A protein surface crowded with carboxylates poses a chemical problem: these groups are well solvated, and a binder must make up for the water it displaces. Our target, a DUF2188 domain-containing protein from Sebaldella, presents such a surface on its strands and loops. The binder is an antibody Fv, numbered sequentially along each chain.

Target: MGINQHVILEDEEWQVKGDGNMQATKVFDSQEEAVSYAKEISTYEKSKLIIHDEDGEICKKYDYMKEPQ

Starting design: VH: QVQLQQSGPEDVKPGASVKISCKASGYNSERAIRNINWVKQSPGKGLEWLAHIRIGEPTAYNPSLKSRATLTVDKSSSTVYLELRSLTSEDSSVYYCARMIRSYNIRALDYWGQGTTVTVSS VL: DIVMTQTPSSLPVSLGDQASISCRSSQSLQKGSSNNFLEWYLQKPGQSPKLLIYKASNRFSGVPDRFSGSGSGTDFTLKISRVEAEDLGIYYCFQSLTLPYTFGAGTKLELK

Predicted starting complex, target first:
């Protein structure tokens, strides 16, 4: 998919989801754990990582896309 | 459905301790205990939030408890415990456990136990 | 602590009446542009509280559409368009933004 990744709280689980997907790729007890996992995905996929706080507001973004030469 | 079943009534003397249980059962009971809150209702008075246990986060207590309470969880039995120490007559109340569901689109106490009556008599 | 002030404390009604309950907070319950961390609960006689409204205006699953919540910031309202017998009991507002979480003192909806 190579799609941007989200870290979001749903049903008391910190979930890593690809952009537009309704199902989580993986779930975690804490945001910190979910972010670590999602960073590896976005680094490999060369995509953006969007981190949400517990209320769903975007609190941090990372951009792992490379500029063209 | 998730159900929260609390332990039965307690009659105790001032200065004693009690330990109230809140057992989750039914579908997704393991998820239900990830965020359990305790609420006190005194006779003729309203509701007071006391504490929560949230998996992956520190336990939080209302300062009104004056460090007299401890929440613990037994994941194997899907049970959360509230221990109250150094009880006085002001602790005579009904104590509820309730699950808080948190998602990007909801934050609320959506399932409640039946309540546990604690009576502290001199 | 955030103080939650409910008015009235008692609200006598006839069945079929419209009812309106106010909740005011000592601090804003708004986070971001639109999220207000205010819930409404109903406690019927002899029962545990039940969730009605979350995030100020969203009805919980199974709650009849005669219940509506509104407001933002520090001023919130719960309305019942046509009171039914099953609606009688004590209504509580609750803020879930800042620890310690706090309830209003309650509004008793009762028959005249």
């Amino acid at each position: 998919m190579g799609i941007n990744q989200h870290v979001i709280l749903e049903d008391e689980e910190w979930q890593v989801k690809g952009d537009g997907n309704m199902q989580a790729t993986k779930v975690f007890d804490s945001q910190e754990e979910a972010v670590s996992y999602a960073k590896e995905i976005s680094t490999y996929e060369k995509s953006k990582l969007i981190i949400h706080d517990e209320d769903g507001e975007i609190c941090k973004k990372y951009d792992y896309m490379k500029e063209p030469q | 459905q998730v159900q929260l079943q609390q332990s039965g009534p307690e009659d105790v003397k001032p200065g004693a301790s009690v330990k109230i249980s809140c057992k989750a059962s039914g579908y997704n009971s393991e998820r239900a205990i990830r965020n359990i809150n305790w609420v006190k209702q005194s006779p003729g008075k309203g509701l007071e939030w006391l504490a929560h246990i949230r998996i992956g986060e520190p336990t939080a207590y209302n300062p009104s408890l004056k460090s007299r309470a401890t929440l613990t969880v037994d994941k194997s039995s899907s049970t959360v415990y509230l221990e109250l120490r150094s009880l006085t007559s002001e602790d005579s109340s009904v104590y509820y456990c309730a699950r808080m569901i948190r998602s990007y689109n909801i934050r609320a106490l959506d399932y409640w136990g039946q309540g546990t009556t604690v009576t502290v008599s001199s | 602590d955030i103080v939650m002030t409910q008015t009235p404390s008692s609200l006598p009604v006839s069945l079929g009446d419209q009812a309106s309950i106010s909740c005011r907070s000592s601090q804003s319950l708004q986070k971001g542009s639109s999220n207000n961390f205010l819930e409404w609960y109903l406690q019927k006689p002899g029962q545990s509280p039940k969730l009605l409204i979350y995030k100020a205006s969203n009805r919980f699953s199974g709650v009849p559409d005669r219940f509506s919540g509104s407001g933002s910031g520090t001023d919130f309202t719960l309305k019942i368009s046509r009171v039914e017998a099953e609606d009688l009991g004590i209504y509580y507002c609750f803020q879930s933004l800042t620890l310690p979480y706090t309830f209003g003192a309650g509004t008793k909806l009762e028959l005249k």

The structures and the effects of all mutations are inferred from computation, not measured.

In terms of predicted binding, heavy-chain Ile55 to Arg with Gly56 to Leu is a large improvement over the starting design, which cannot be placed reliably on the target. Arg55 lies against target Glu12, hydrogen-bonds to its backbone and forms a salt bridge with target Asp29. Leu56 rests on target Glu12, Glu13 and Asp29. Acidic side chains have carbon stems as well as charged tips, which may explain why this pairing suits them. Both mutations are kept.

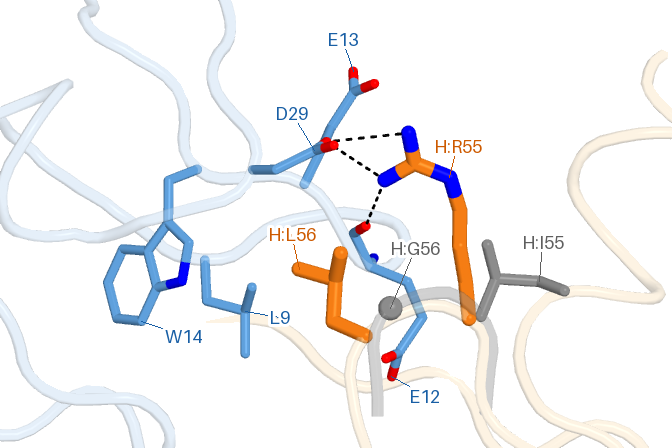
Heavy-chain Ile55 to Arg and Gly56 to Leu, with the old binder overlaid on the new pose, old side chains gray, new ones orange, and target residues including Glu12, Glu13 and Asp29 blue. In every panel, a dashed line is a polar contact in that particular model; the description keeps to bonds found in a majority of the models.

Heavy-chain Leu56 to Gly with Tyr104 to Phe is predicted to be very detrimental relative to the best design so far. No reliable pose remains. Glycine removes the side chain that covered target Glu12, Glu13 and Asp29, while phenylalanine keeps the ring that met target Ile8, so position 56 is the likelier cause.

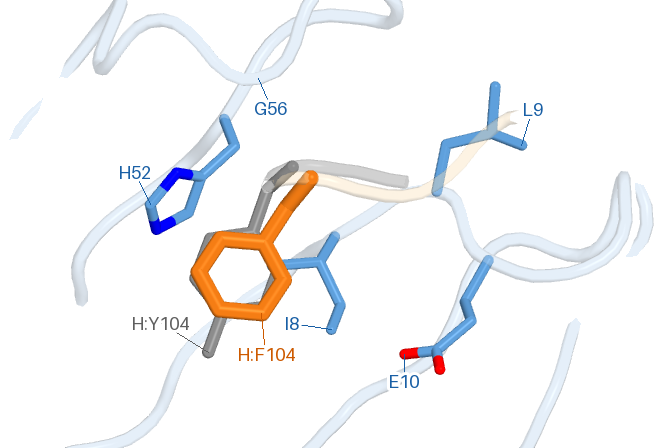
Heavy-chain Tyr104 to Phe, near target Ile8, Glu10 and Gly56.

Consider heavy-chain Arg55 to Phe with light-chain Lys55 to Thr. Predicted affinity falls sharply, and the binder's placement becomes uncertain. Phenylalanine can supply neither the hydrogen bond to target Glu12 nor the salt bridge to Asp29. The lysine only grazed target Asp55, though its charge may also matter.

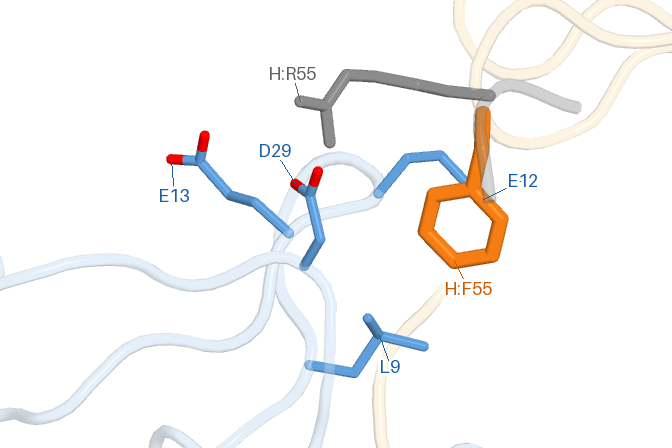
Heavy-chain Arg55 to Phe, overlaid on the earlier pose beside target Glu12 and Asp29.

For heavy-chain Arg31 to Trp, Leu56 to Ile and Ser103 to Arg, the prediction is weaker binding. Trp31 leans on target Asp11 but gives up salt bridges to Asp11 and Glu13, and Ile56 also loses touch with Glu13. Arg103 pairs with target Asp11, apparently too little compensation.

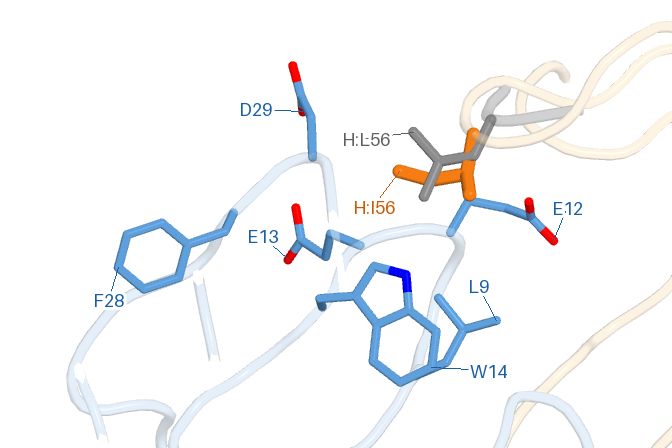
Heavy-chain Leu56 to Ile, near target Glu12, Glu13 and Asp29.

If the binder undergoes heavy-chain Leu56 to Arg and Tyr104 to Phe, its complex is expected to form far less readily. There is no dependable structure to inspect, but added charge seems a poor substitute for leucine's fit against target Glu12, Glu13 and Asp29. The missing tyrosine hydroxyl could contribute too.

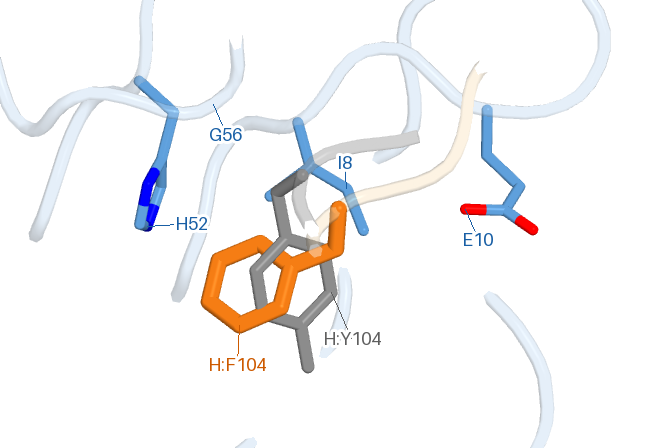
Heavy-chain Tyr104 to Phe, near target Ile8, His52 and Gly56.

I'd call heavy-chain Arg55 to Asn with Leu56 to Asn a heavy loser in predicted binding. The mutant finds no convincing pose. Short, neutral and polar, asparagine probably replaces neither arginine's salt bridge to target Asp29 nor leucine's nonpolar surface.

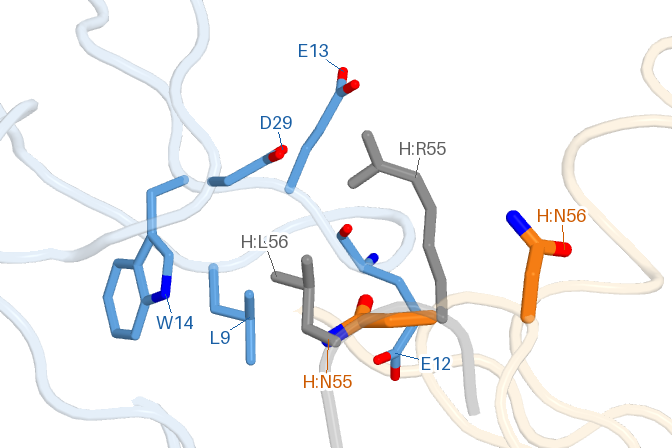
Heavy-chain Arg55 to Asn and Leu56 to Asn, overlaid on the earlier pose beside target Glu12, Glu13 and Asp29.

In modelled binding, heavy-chain Ala32 to Leu with Ser103 to Lys improves on the best design so far. Serine only brushed target Leu9 and Glu10, whereas lysine lies along Glu10 and brings positive charge to an acidic stretch. Position 32 makes no lasting contact either way, although an indirect effect is possible. Both mutations are carried forward.

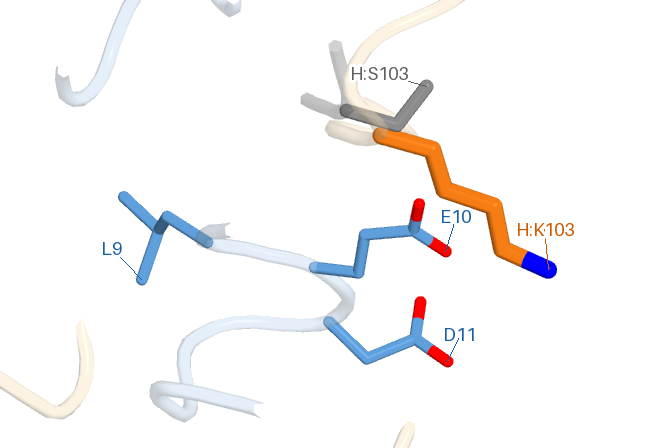
Heavy-chain Ser103 to Lys, near target Leu9, Glu10 and Asp11.

Heavy-chain Glu57 to Gly and Tyr104 to Ile, with light-chain Asn35 to Arg, are predicted to be beneficial. Gly57 removes a carboxylate that sat near target Glu54, plausibly relieving repulsion. Ile104 keeps contact with target Ile8, trades Gly56 for Glu10 and hydrogen-bonds to Glu10 through its own backbone. Light-chain Arg35 turns a hydrogen bond with target Glu57 into a salt bridge, and heavy-chain Leu56 gains a backbone hydrogen bond to target Glu12. The credit cannot be divided, and all three mutations stay.

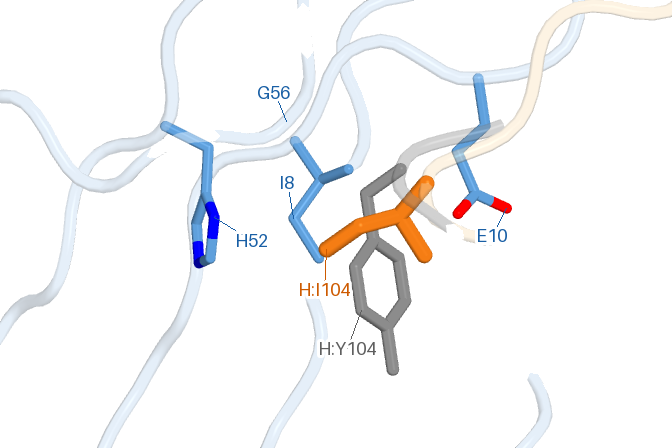
Heavy-chain Tyr104 to Ile, near target Ile8, Glu10 and Gly56.

Consider heavy-chain Leu56 to Arg and Ile104 to Leu, with light-chain Lys31 to Arg. Computed affinity drops steeply, leaving no trustworthy pose. Three contact points change at once: Leu56 around target Glu12, Ile104 on target Ile8 and Glu10, and Lys31 paired with target Asp53 and Asp55. The least conservative change, at 56, is the natural suspect.

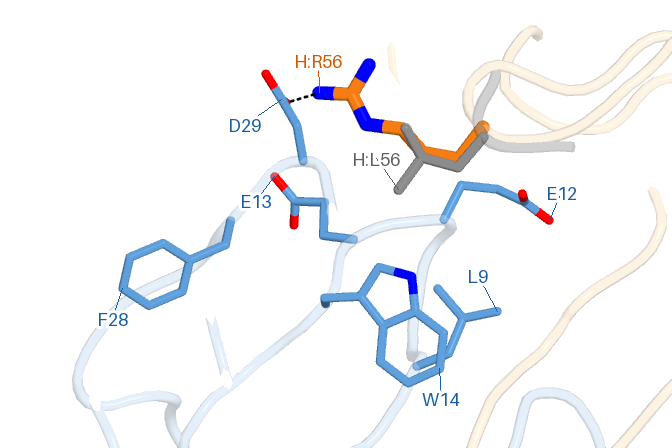
Heavy-chain Leu56 to Arg, near target Glu12, Glu13 and Asp29.

For heavy-chain Leu56 to Arg, Lys103 to Ser and Ile104 to Phe, the computed verdict is much weaker binding. Arg56 forms a salt bridge with target Asp29 but abandons Glu12 and Glu13. Ser103 loses the bridge that lysine now makes to target Asp11, and Phe104 loses the backbone hydrogen bond to target Glu10. One new ion pair apparently cannot repay these losses.

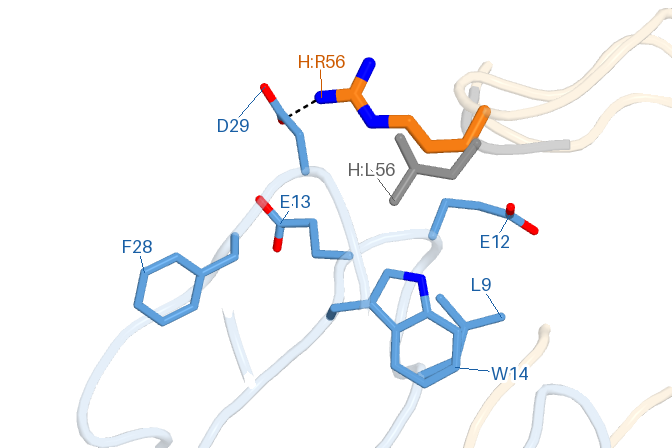
Heavy-chain Leu56 to Arg, with target Glu12, Glu13, Phe28 and Asp29.

With heavy-chain Asn35 to Leu and Leu56 to Ile, plus light-chain Arg35 to His, the complex is predicted to form far less readily. Its geometry is unresolved, so we reason from the old contacts. Leucine's side chain cannot reproduce asparagine's hydrogen bond to target Glu12, and mostly neutral histidine is a poor ionic partner for target Glu57. Isoleucine branches nearer the backbone than leucine and may fit less well.

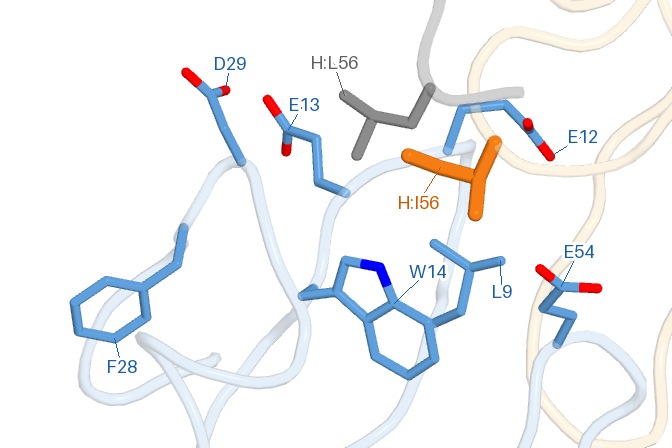
Heavy-chain Leu56 to Ile, with target Leu9, Glu12, Glu13 and Asp29.

I'd call heavy-chain Ile104 to Tyr with light-chain Ser33 to Pro about neutral for predicted binding. Tyrosine spreads over target Ile8, His52 and Gly56 and retains the backbone bond to Glu10, while position 33 has no persistent contact. Gains elsewhere, including heavy-chain Leu56 against target Leu9, seem to offset lost polar links to target Asp11, Glu12 and Glu54. The best design so far is unchanged.

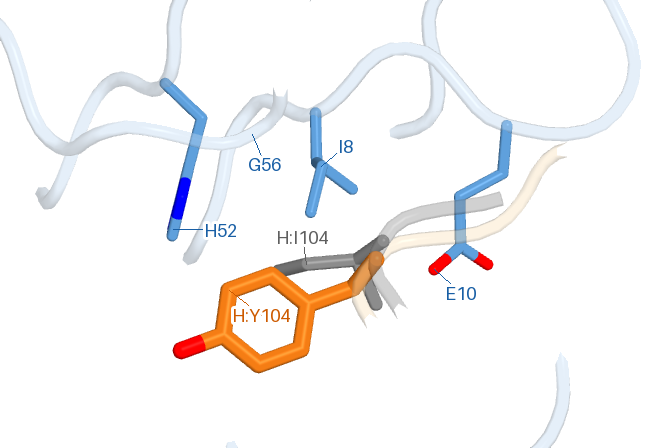
Heavy-chain Ile104 to Tyr, near target Ile8, Glu10, His52 and Gly56.

In terms of predicted binding, heavy-chain Arg54 to Asn with Lys103 to Arg is a step backward. Arg54 formed salt bridges with target Glu12 and Glu54, whereas asparagine scarcely reaches Glu12. Arg103 preserves the bridge to target Asp11. Heavy-chain Leu56 also loses its backbone bond to Glu12, suggesting that a looser hold on this glutamate is the cost.

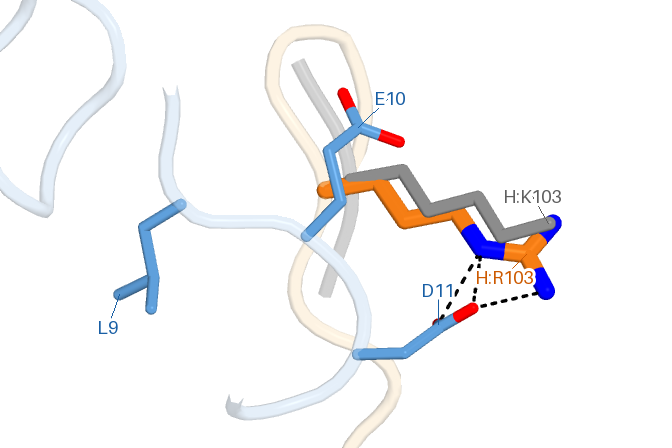
Heavy-chain Lys103 to Arg, near target Glu10 and Asp11.

Heavy-chain Arg31 to Tyr with Leu56 to Ser is expected to be strongly detrimental to binding. Tyr31 offers a hydrogen bond to target Asp11 in place of salt bridges to Asp11 and Glu13. Ser56 hydrogen-bonds to target Glu12 but no longer covers Glu13 or Asp29. Hydrogen bonds seem an inadequate exchange for charge and bulk here.

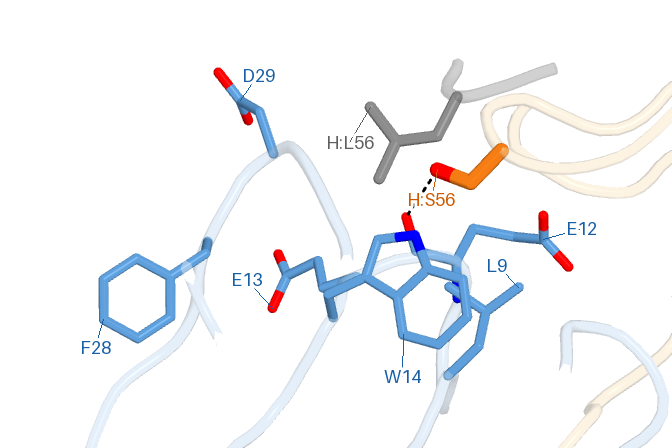
Heavy-chain Leu56 to Ser, near target Leu9, Glu12, Glu13 and Asp29.

Consider heavy-chain Ile104 to Tyr with light-chain Ser33 to Pro and Asn36 to Gln. Predicted affinity rises above that of the best design so far. Tyr104 meets target Ile8 and Gly56, and light-chain Lys31 gains a salt bridge to target Glu57, though links to target Asp11, Glu12 and Glu54 are again lost. The first two mutations were neutral together, so Gln36 appears to make the difference. It has no stable contact with the target, and how it helps is unexplained. All three are adopted.

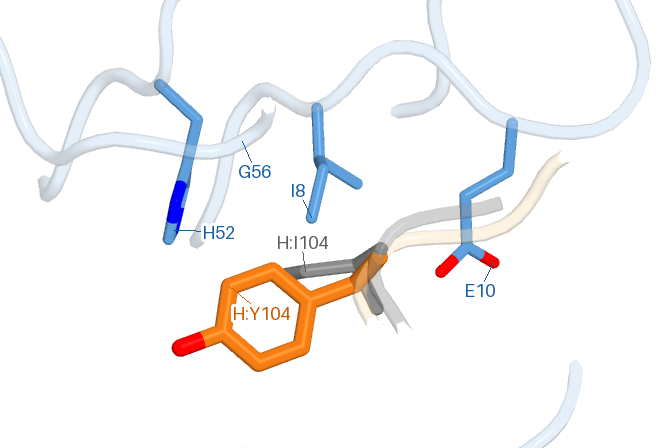
Heavy-chain Ile104 to Tyr, with target Ile8, Glu10 and Gly56.

For heavy-chain Asn35 to Val, Ile101 to Thr and Lys103 to Arg, the prediction is much weaker binding. Val35 settles against target Glu12, Thr101 loses a glancing contact with target Asp11, and Arg103 bridges target Glu10 and Asp11. Heavy-chain Arg102 switches from target Asp55 to Glu12 and Glu54, and light-chain Lys31 loses its bridge to target Glu57. This rearrangement may be costly despite the new salt bridges, but the contacts give no clear explanation.

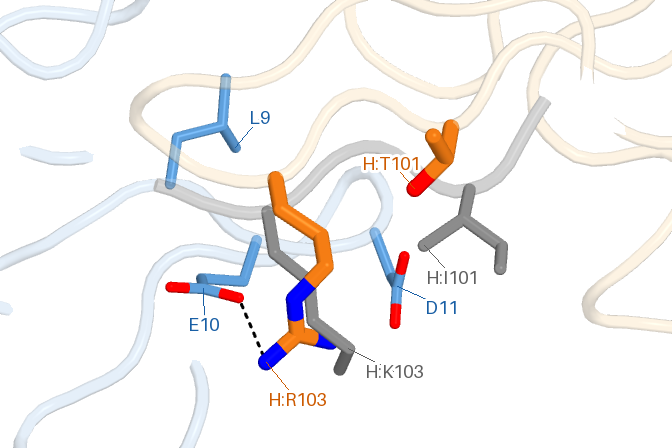
Heavy-chain Ile101 to Thr and Lys103 to Arg, near target Leu9, Glu10 and Asp11.

The best design overall carries heavy-chain Ala32 to Leu, Ile55 to Arg, Gly56 to Leu, Glu57 to Gly and Ser103 to Lys, with light-chain Ser33 to Pro, Asn35 to Arg and Asn36 to Gln. Its interface is modelled with confidence, and it is predicted to bind far better than the starting design.

Final design: VH: QVQLQQSGPEDVKPGASVKISCKASGYNSERLIRNINWVKQSPGKGLEWLAHIRRLGPTAYNPSLKSRATLTVDKSSSTVYLELRSLTSEDSSVYYCARMIRKYNIRALDYWGQGTTVTVSS VL: DIVMTQTPSSLPVSLGDQASISCRSSQSLQKGPSRQFLEWYLQKPGQSPKLLIYKASNRFSGVPDRFSGSGSGTDFTLKISRVEAEDLGIYYCFQSLTLPYTFGAGTKLELK

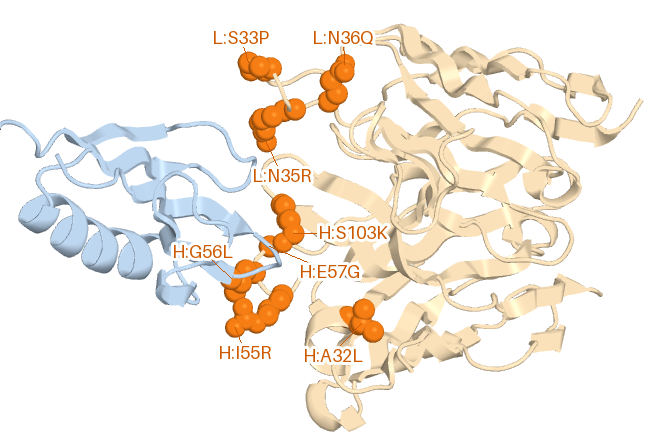
The whole final complex, with the target pale blue, the binder pale orange and side chains that differ from the start as orange spheres.

What does this target want? The predictions favor positive side chains placed against particular carboxylates. Heavy-chain Arg31 and Arg34 meet target Glu13, Arg54 meets Glu12, Arg55 meets Asp29, Lys103 meets Asp11, and Arg102 and Arg107 meet Asp55. Light-chain Lys31 and Arg35 share target Glu57. Among these charges, the predictions favor two packing residues on the heavy chain: leucine at 56, across target Leu9, Glu12, Glu13 and Asp29, and tyrosine or isoleucine at 104, against target Ile8. They also favor glutamine at light-chain 36.

They argue against replacing heavy-chain Leu56, removing the charge at heavy-chain 31, 54 or 55, or leaving an acid at heavy-chain 57. Nor is more arginine always welcome, since every mutant carrying it at heavy-chain 56 or 103 is predicted to bind less well. Because the mutations come in groups, these preferences are inferences, but together they favor well-placed charge supported by close packing.